# Reading the interface of a minibinder against a 2'-5' RNA ligase

The target, a 2'-5' RNA ligase from Actinomycetes: MHALVVFFDAEADAKVRDLWRRVGATFERPPHLTYAVAGTIGPKVRAELREDLSRLWLPDLWLHTLGTFSATENVLHLGAVVDSELLAVHSAIHDVLAGRVKNPSAYYLPGTWVPHCTLLHGTTDEETVRAFAALHPVEPIRAKVREMAVVDTQTGGIDPLRKASTAPR

The 64-residue starting binder: MRIVDLFERGRKNAFAYIVLEMERNGEIPYDDGPMEDVIERLMEKLGPESLINRARKLFGDDFR

Predicted complex (target, then binder):
């Protein structure tokens, strides 16, 4: 599968990794927030994403709310504060993806997206509650975006779409 | 409303998205200038209330 993600500045990255250590989480990829997931995001779609994303500001993320997804996976996470700046980037991405990618994940579509950074998953109910208790109350993390990229979740390959070191063109 | 008021209120991406949408829809021609300048030209042409109302339709009544 392909995931469109942002990675954080070094300070925010380190803060999330500290939370991972406190709950015993280990992950192959750096801390990130996911804007979209699909089976395949092809090169032509990525070129259009690069063009449109070059004309937007990549907003800071307020990783604020300690929460769990109740439905299926015992995902412990930090929820990001939702505002029009974040939603504009999300809408721009999904305007390009809509009808042009195979097997889009419904969890990341407009109207159903809960923006977050994962702290732990794949644990029992009891382990999840214990991890929540170990972290609460969590200090909010202000994350600056270092990079936006497409990640191949099978190979771990990373295709950068935008560096956040520059203003919109 | 002035462009400086938009940026002080944290609305710049909402209006940037409107530019992208209007260009895609053919409502305005593509303008490859810096997005801050593109927003300013669009606001001068259409007035800030037109852009605010469009943003409210896209992002809701509490748009800021």
């Amino acid at each position: 599968m392909h995931a469109l993600v942002v990675f954080f500045d070094a300070e925010a990255d380190a803060k999330v990794r500290d939370l991972w250590r406190r709950v015993g989480a280990t992950f192959e990829r750096p801390p990130h927030l996911t804007y979209a997931v699909a089976g395949t995001i092809g090169p032509k779609v990525r070129a259009e994403l690069r063009e449109d994303l070059s004309r937007l500001w990549l907003p800071d993320l307020w990783l604020h709310t300690l929460g769990t997804f109740s439905a299926t996976e015992n995902v412990l996470h930090l929820g990001a504060v939702v505002d029009s700046e974040l939603l504009a980037v999300h809408s721009a991405i999904h305007d390009v993806l809509a009808g042009r990618v195979k097997n889009p994940s419904a969890y990341y579509l407009p109207g159903t997206w809960v923006p977050h950074c994962t702290l732990l998953h794949g644990t029992t109910d009891e382990e999840t509650v214990r991890a929540f208790a170990a972290l609460h109350p969590v200090e909010p993390i202000r994350a600056k975006v270092r990079e936006m990229a497409v990640v191949d979740t099978q190979t771990g390959g990373i295709d950068p779409l935008r560096k956040a070191s520059t203003a919109p063109r | 409303m002035r462009i400086v008021d938009l940026f002080e209120r944290g609305r710049k991406n909402a209006f940037a998205y409107i530019v992208l949408e209007m260009e895609r829809n053919g409502e305005i021609p593509y303008d490859d200038g810096p997005m801050e300048d593109v927003i300013e030209r669009l606001m001068e042409k259409l007035g800030p209330e037109s852009l605010i109302n469009r943003a409210r339709k896209l992002f809701g009544d509490d748009f800021r």

The site spanned two helical stretches of the target, Glu48 to Arg55 and Ser84 to Val96, and nearby loops carrying Trp57 and Arg169. The binder's first helix made most of the contacts. All structures and mutation effects here were computed, not measured.

## N13L, Y30E and E36R

Binder Asn13 hydrogen-bonded to the target's Trp57 backbone, Tyr30 did so to target Glu51 and Arg169, and Glu36 grazed Trp57. Relative to the starting design, these mutations greatly weakened the predicted association.

No reliable pose emerged, and the variant was dropped. Leucine's side chain cannot hydrogen-bond and Glu30 might repel target Glu51, but neither explanation was isolated.

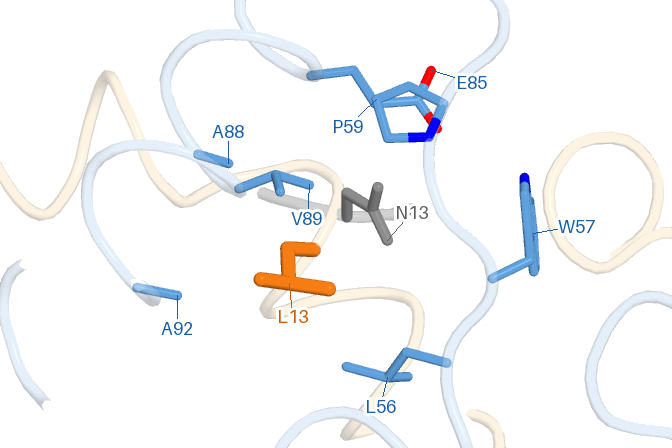
N13L near target Leu56, Trp57 and Glu85, with the old side chain gray, the new one orange and target residues blue. In every panel, a dashed line is a polar contact in that particular model; the discussion ignores those that don't recur across predictions.

## P34A and E36D

Binder Pro34 and Glu36 only brushed target Arg169 and Trp57, respectively. Given these mutations, the binder was expected to bind about as well as before.

Ala34 stayed peripheral, while Asp36 packed on Trp57 as binder Phe7 left it, possibly an even trade. Neither mutation was kept.

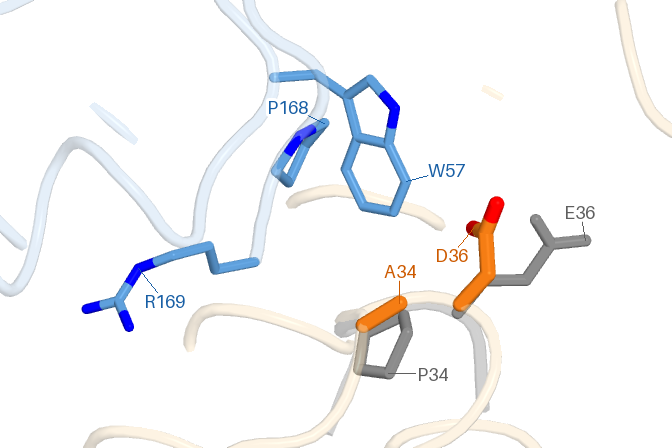
P34A and E36D with target Trp57, Pro168 and Arg169.

## A14F, L20F and Y30F

Binder Ala14 grazed target Glu85 and Ala88, Leu20 lay against target Arg55 and Leu56, and Tyr30 held its two hydrogen bonds. The three phenylalanines were predicted to hinder binding severely.

The pose was too uncertain to read, and the starting design stayed. Extra bulk or the missing tyrosine hydroxyl could have been responsible.

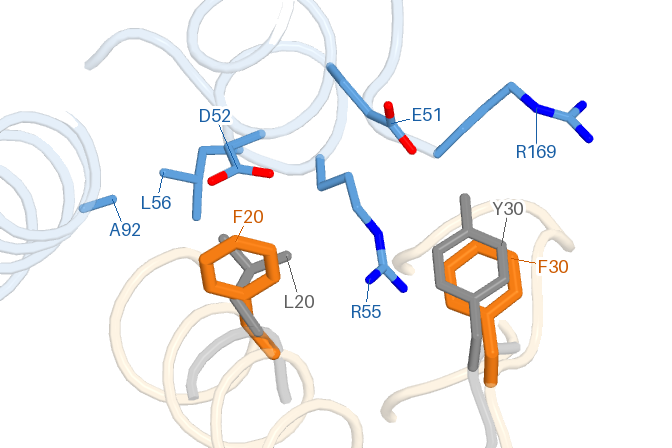
L20F and Y30F with target Glu51, Arg55, Leu56 and Arg169.

## A14R, Y17F and E36G

Binder Ala14 and Glu36 made marginal contacts, whereas Tyr17 lay along target Ala88, Ser91 and Ala92 and hydrogen-bonded to Asp95. These mutations weakened the modelled association and were discarded.

Arg14 and Gly36 hardly engaged. Phe17 kept most of the packing but lost the Asp95 bond, a plausible cost, though binder Phe7 and Phe63 also lost contacts.

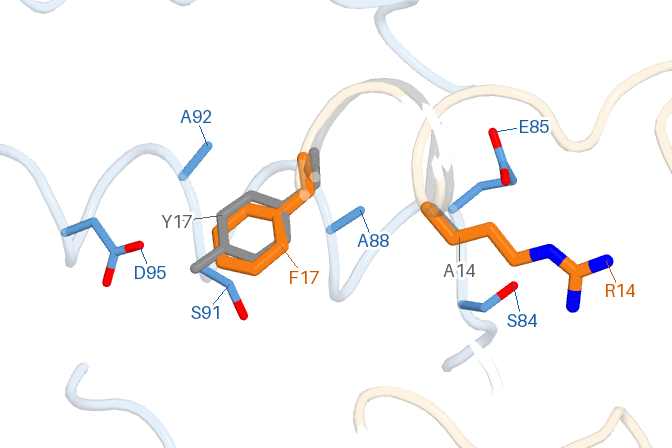
A14R and Y17F with target Glu85, Ala88, Ser91 and Asp95.

## A14V and E21R

Binder Ala14 only skimmed the target, and Glu21 had no steady partner. With this pair, the binder was expected to bind better, and it became the best design so far.

Val14 packed on target Ser84 and made a backbone hydrogen bond to Glu85, suggesting room for a modest nonpolar group. Arg21 just reached target Asp95, perhaps easing repulsion, although binder Arg24 lost its salt bridge there.

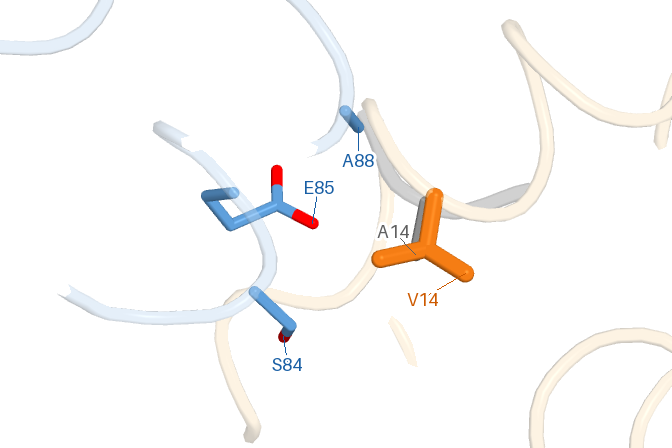
A14V with target Ser84, Glu85 and Ala88.

## N13Q and L20A

Binder Asn13 sat between target Trp57 and Glu85, and Leu20 now covered target Asp52, Arg55 and Leu56. For this binder, the pair was predicted to hinder binding badly, and it was set aside.

Gln13 kept the Trp57 backbone bond, but Ala20 packed only on Arg55, and several hydrogen bonds to target Glu85 and Glu51 disappeared. Shortening the leucine may have removed support from the helix.

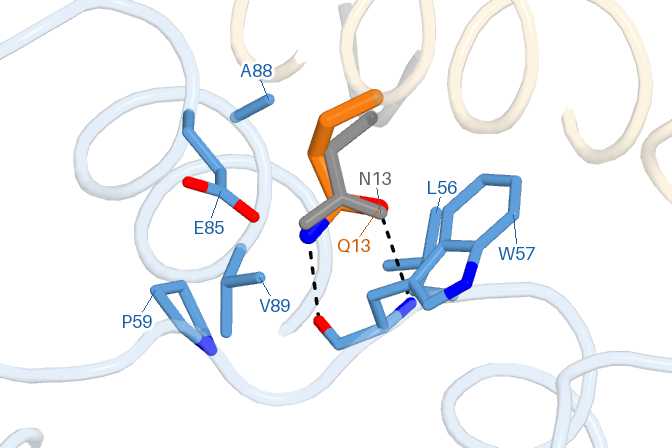
N13Q with target Leu56, Trp57, Glu85 and Val89.

## G10P and N13Q

Binder Gly10 grazed target Glu85, while Asn13 bonded to both Glu85 and the Trp57 backbone. Relative to the best design so far, these mutations strengthened the predicted association, and both were carried forward.

Pro10 packed on Glu85, and Gln13 reached target Leu56 while keeping the Trp57 bond. Two backbone bonds to Glu85 went, but binder Arg9 now packed on Trp57 and formed a salt bridge with Glu85. Proline may have steadied the start of the helix. Since Gln13 was tolerated here, L20A looked the likelier problem in the previous variant.

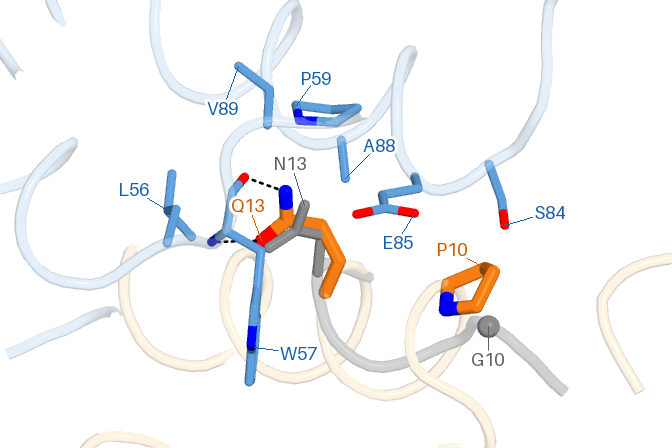
G10P and N13Q with target Leu56, Trp57 and Glu85.

## P10S and Q13N

Binder Pro10 rested on target Glu85, and Gln13 spanned target Leu56, Trp57 and Glu85. Given serine and asparagine instead, the binder was expected to bind worse, so neither was retained.

Ser10 hardly touched Glu85, and Asn13 kept the Trp57 bond but lost Leu56. Binder Arg9's contacts also vanished, which may explain the decline.

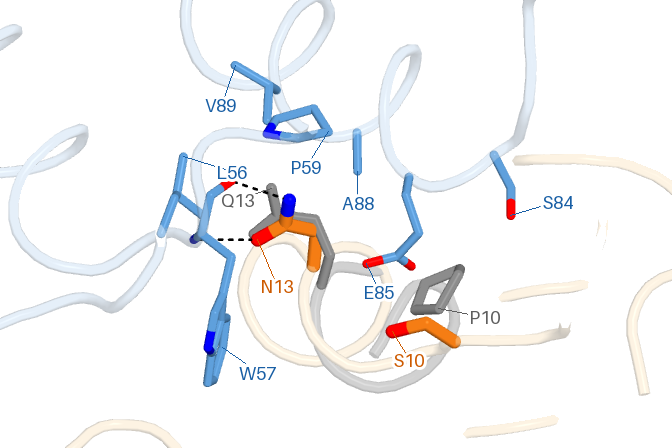
P10S and Q13N with target Leu56, Trp57 and Glu85.

## Q13M and E36Q

Binder Gln13 hydrogen-bonded to the target's Trp57 backbone, and Glu36 now packed on that residue. This pair was computed to hinder binding severely and was dropped.

Gln36 kept its packing. Met13 shifted toward target Leu58 and Pro59 without the Trp57 bond, and binder Arg9 disengaged. Nonpolar contact apparently could not replace the amide.

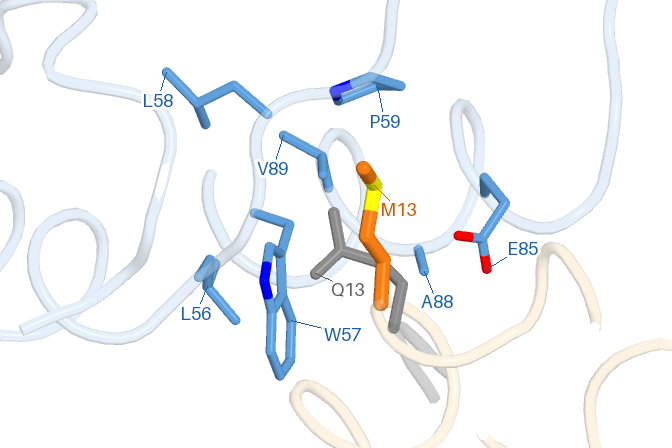
Q13M with target Trp57, Leu58, Pro59 and Glu85.

## Q13I and P34D

Binder Gln13 held the Trp57 backbone bond, while Pro34 brushed target Arg169. These mutations weakened the predicted association, leaving the best design so far unchanged.

Ile13 packed on target Trp57, Pro59 and Glu85 without hydrogen bonding, again suggesting that the amide mattered. Asp34 stayed marginal, while the binder's Arg9 salt bridge and Tyr30's bond to Arg169 were lost.

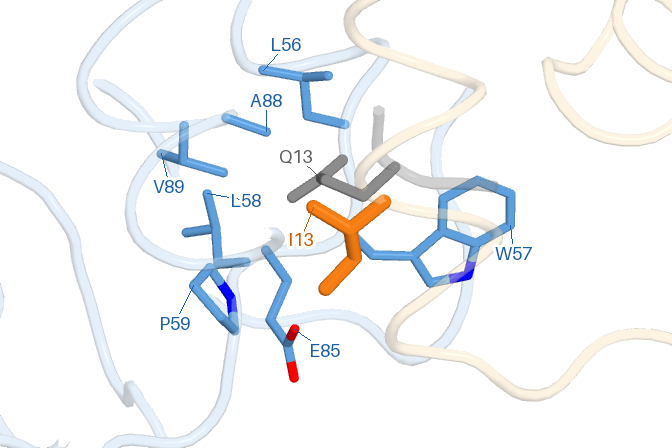
Q13I with target Trp57, Pro59 and Glu85.

## Q13N and A16F

Binder Gln13 packed on target Leu56, Trp57 and Glu85, and Ala16 skimmed target Arg55 through Trp57. With these mutations, the binder was expected to bind worse, and they were not kept.

Asn13 preserved the Trp57 bond, and Phe16 packed on target Leu56, Trp57 and Pro168. That added contact may not have compensated for binder Arg9 letting go again.

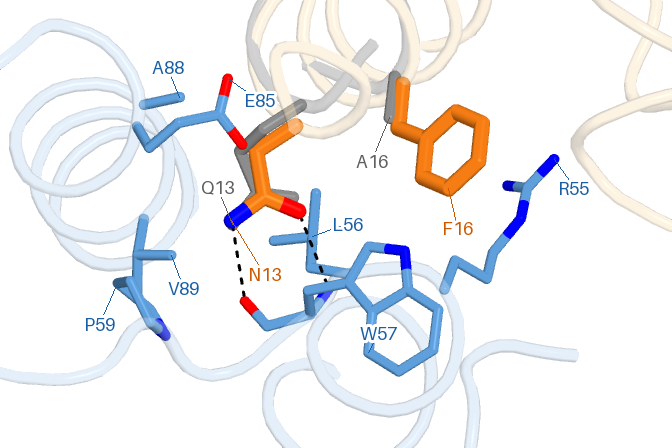
Q13N and A16F with target Arg55, Leu56, Trp57 and Glu85.

## E8S, R11Q and D62Y

Binder Glu8, Arg11 and Asp62 had no steady target contacts. Together, these mutations were predicted to help binding, and all three entered the best design so far.

Ser8 and Gln11 remained off the interface, but Tyr62 packed on target Val82, Asp83, Ser84 and Leu87. Replacing an acid with a ring that covered this patch probably helped, though it was never tried alone.

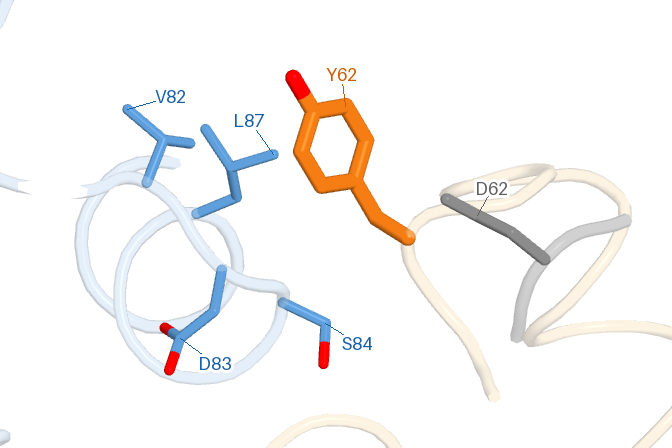
D62Y with target Val82, Asp83, Ser84 and Leu87, with the old binder laid onto the new pose.

## V14I and E36A

Binder Val14 lay against target Ser84, and Glu36 against target Trp57. This pair left the modelled association essentially unaltered and was not adopted.

Ile14 kept the Ser84 contact, while Ala36 lost touch with the target. Position 14 seemed to tolerate another carbon, and the Glu36 contact seemed dispensable.

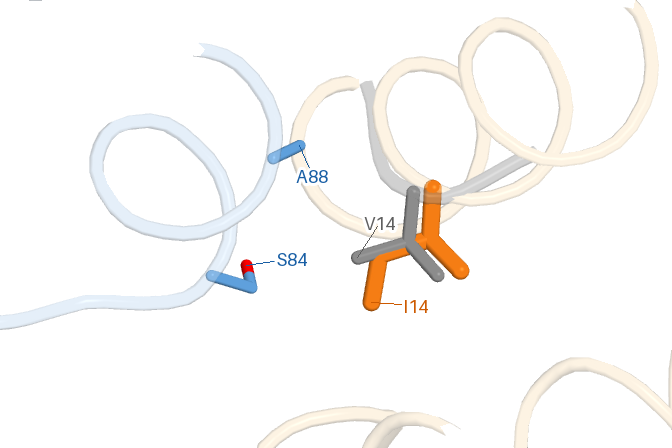
V14I with target Ser84 and Ala88.

## V38T and F59Y

Binder Val38 had no steady contact, and Phe59 packed on target Leu87 and Ala88. Given these mutations, the binder was expected to bind much the same, so neither was kept.

Thr38 stayed clear, and Tyr59 added a hydrogen bond to target Ser91. That bond may merely have replaced one to water.

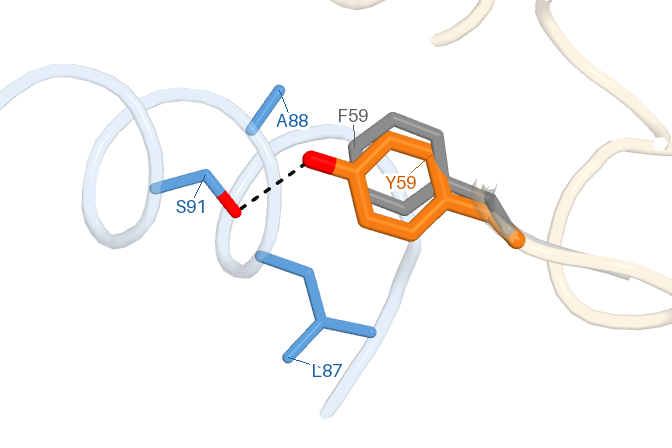
F59Y with target Leu87, Ala88 and Ser91.

## P10G and Q13N

Binder Pro10 touched target Glu85, and Gln13 still bonded to the Trp57 backbone. Restoring both starting residues was predicted to be roughly neutral for binding and was not carried forward.

Gly10 only grazed Glu85, but Asn13 hydrogen-bonded to both Trp57 and Glu85, and binder Arg9 kept its contacts. With Tyr62 present, the proline and glutamine apparently mattered less.

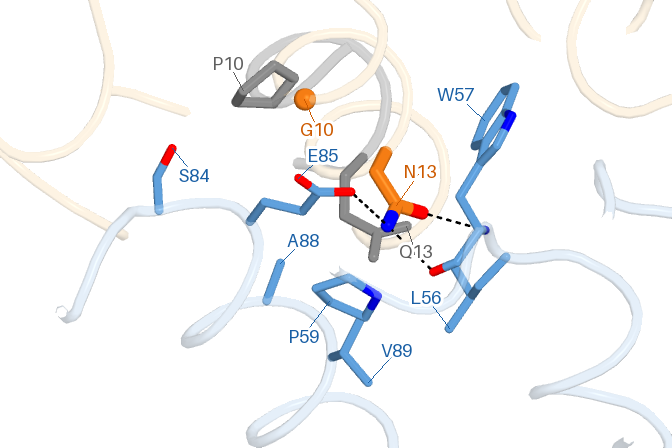
P10G and Q13N with target Leu56, Trp57 and Glu85.

## P10N and E36Q

Binder Pro10 packed on target Glu85, and Glu36 on target Trp57. These mutations made no real difference to the predicted association and were not retained.

Both contacts survived, and Asn10 added a hydrogen bond to target Asp83, perhaps offsetting the loss of proline's rigidity. The tolerance of Gln36 also pointed to Q13M as the main liability in their earlier pairing.

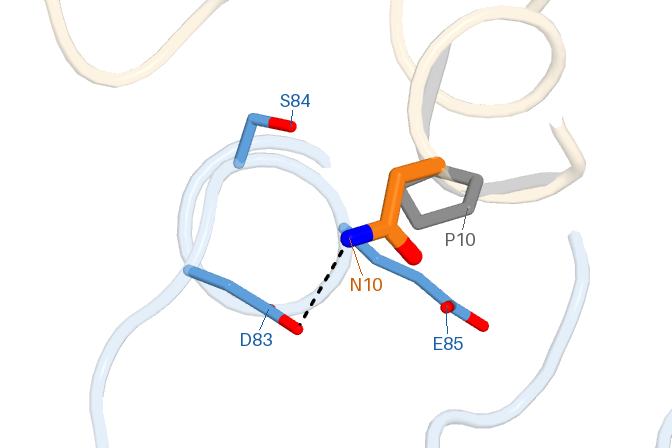
P10N with target Asp83, Ser84 and Glu85.

## The final design and what the target favors

The best design overall carried E8S, G10P, R11Q, N13Q, A14V, E21R and D62Y: MRIVDLFSRPQKQVFAYIVLRMERNGEIPYDDGPMEDVIERLMEKLGPESLINRARKLFGDYFR

Its interface was modelled with confidence, and it was predicted to bind far better than the starting design.

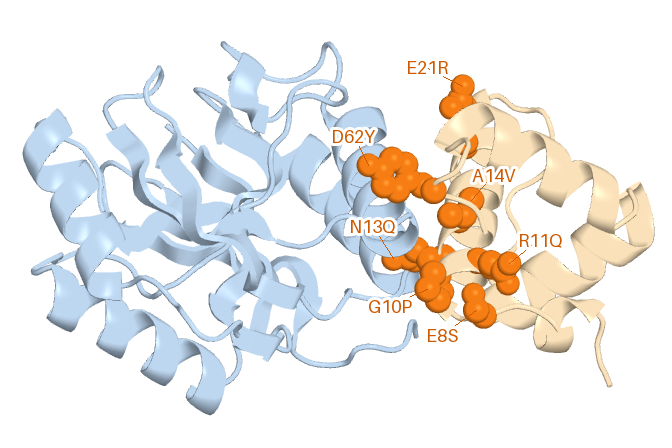
The final complex, with the target pale blue, the binder pale orange and side chains that differ from the start as orange spheres.

The predictions favored an amide at binder position 13, either glutamine or asparagine, to bond with the target's Trp57 backbone. They also favored keeping binder Arg9 against target Trp57 and Glu85, since every variant that broke this salt bridge fared worse. Valine or isoleucine at position 14 suited target Ser84, and aromatic rings at 59 and 62 suited the patch around target Leu87. Positions 10 and 36 accepted several residues.

Although never changed alone, three starting residues looked worth preserving: Tyr17 for target Asp95, Leu20 for target Arg55 and Leu56, and Tyr30 for target Glu51 and Arg169. The predictions argued against nonpolar residues at 13, large side chains at 14, shrinking Leu20 and removing the hydroxyl from Tyr17 or Tyr30.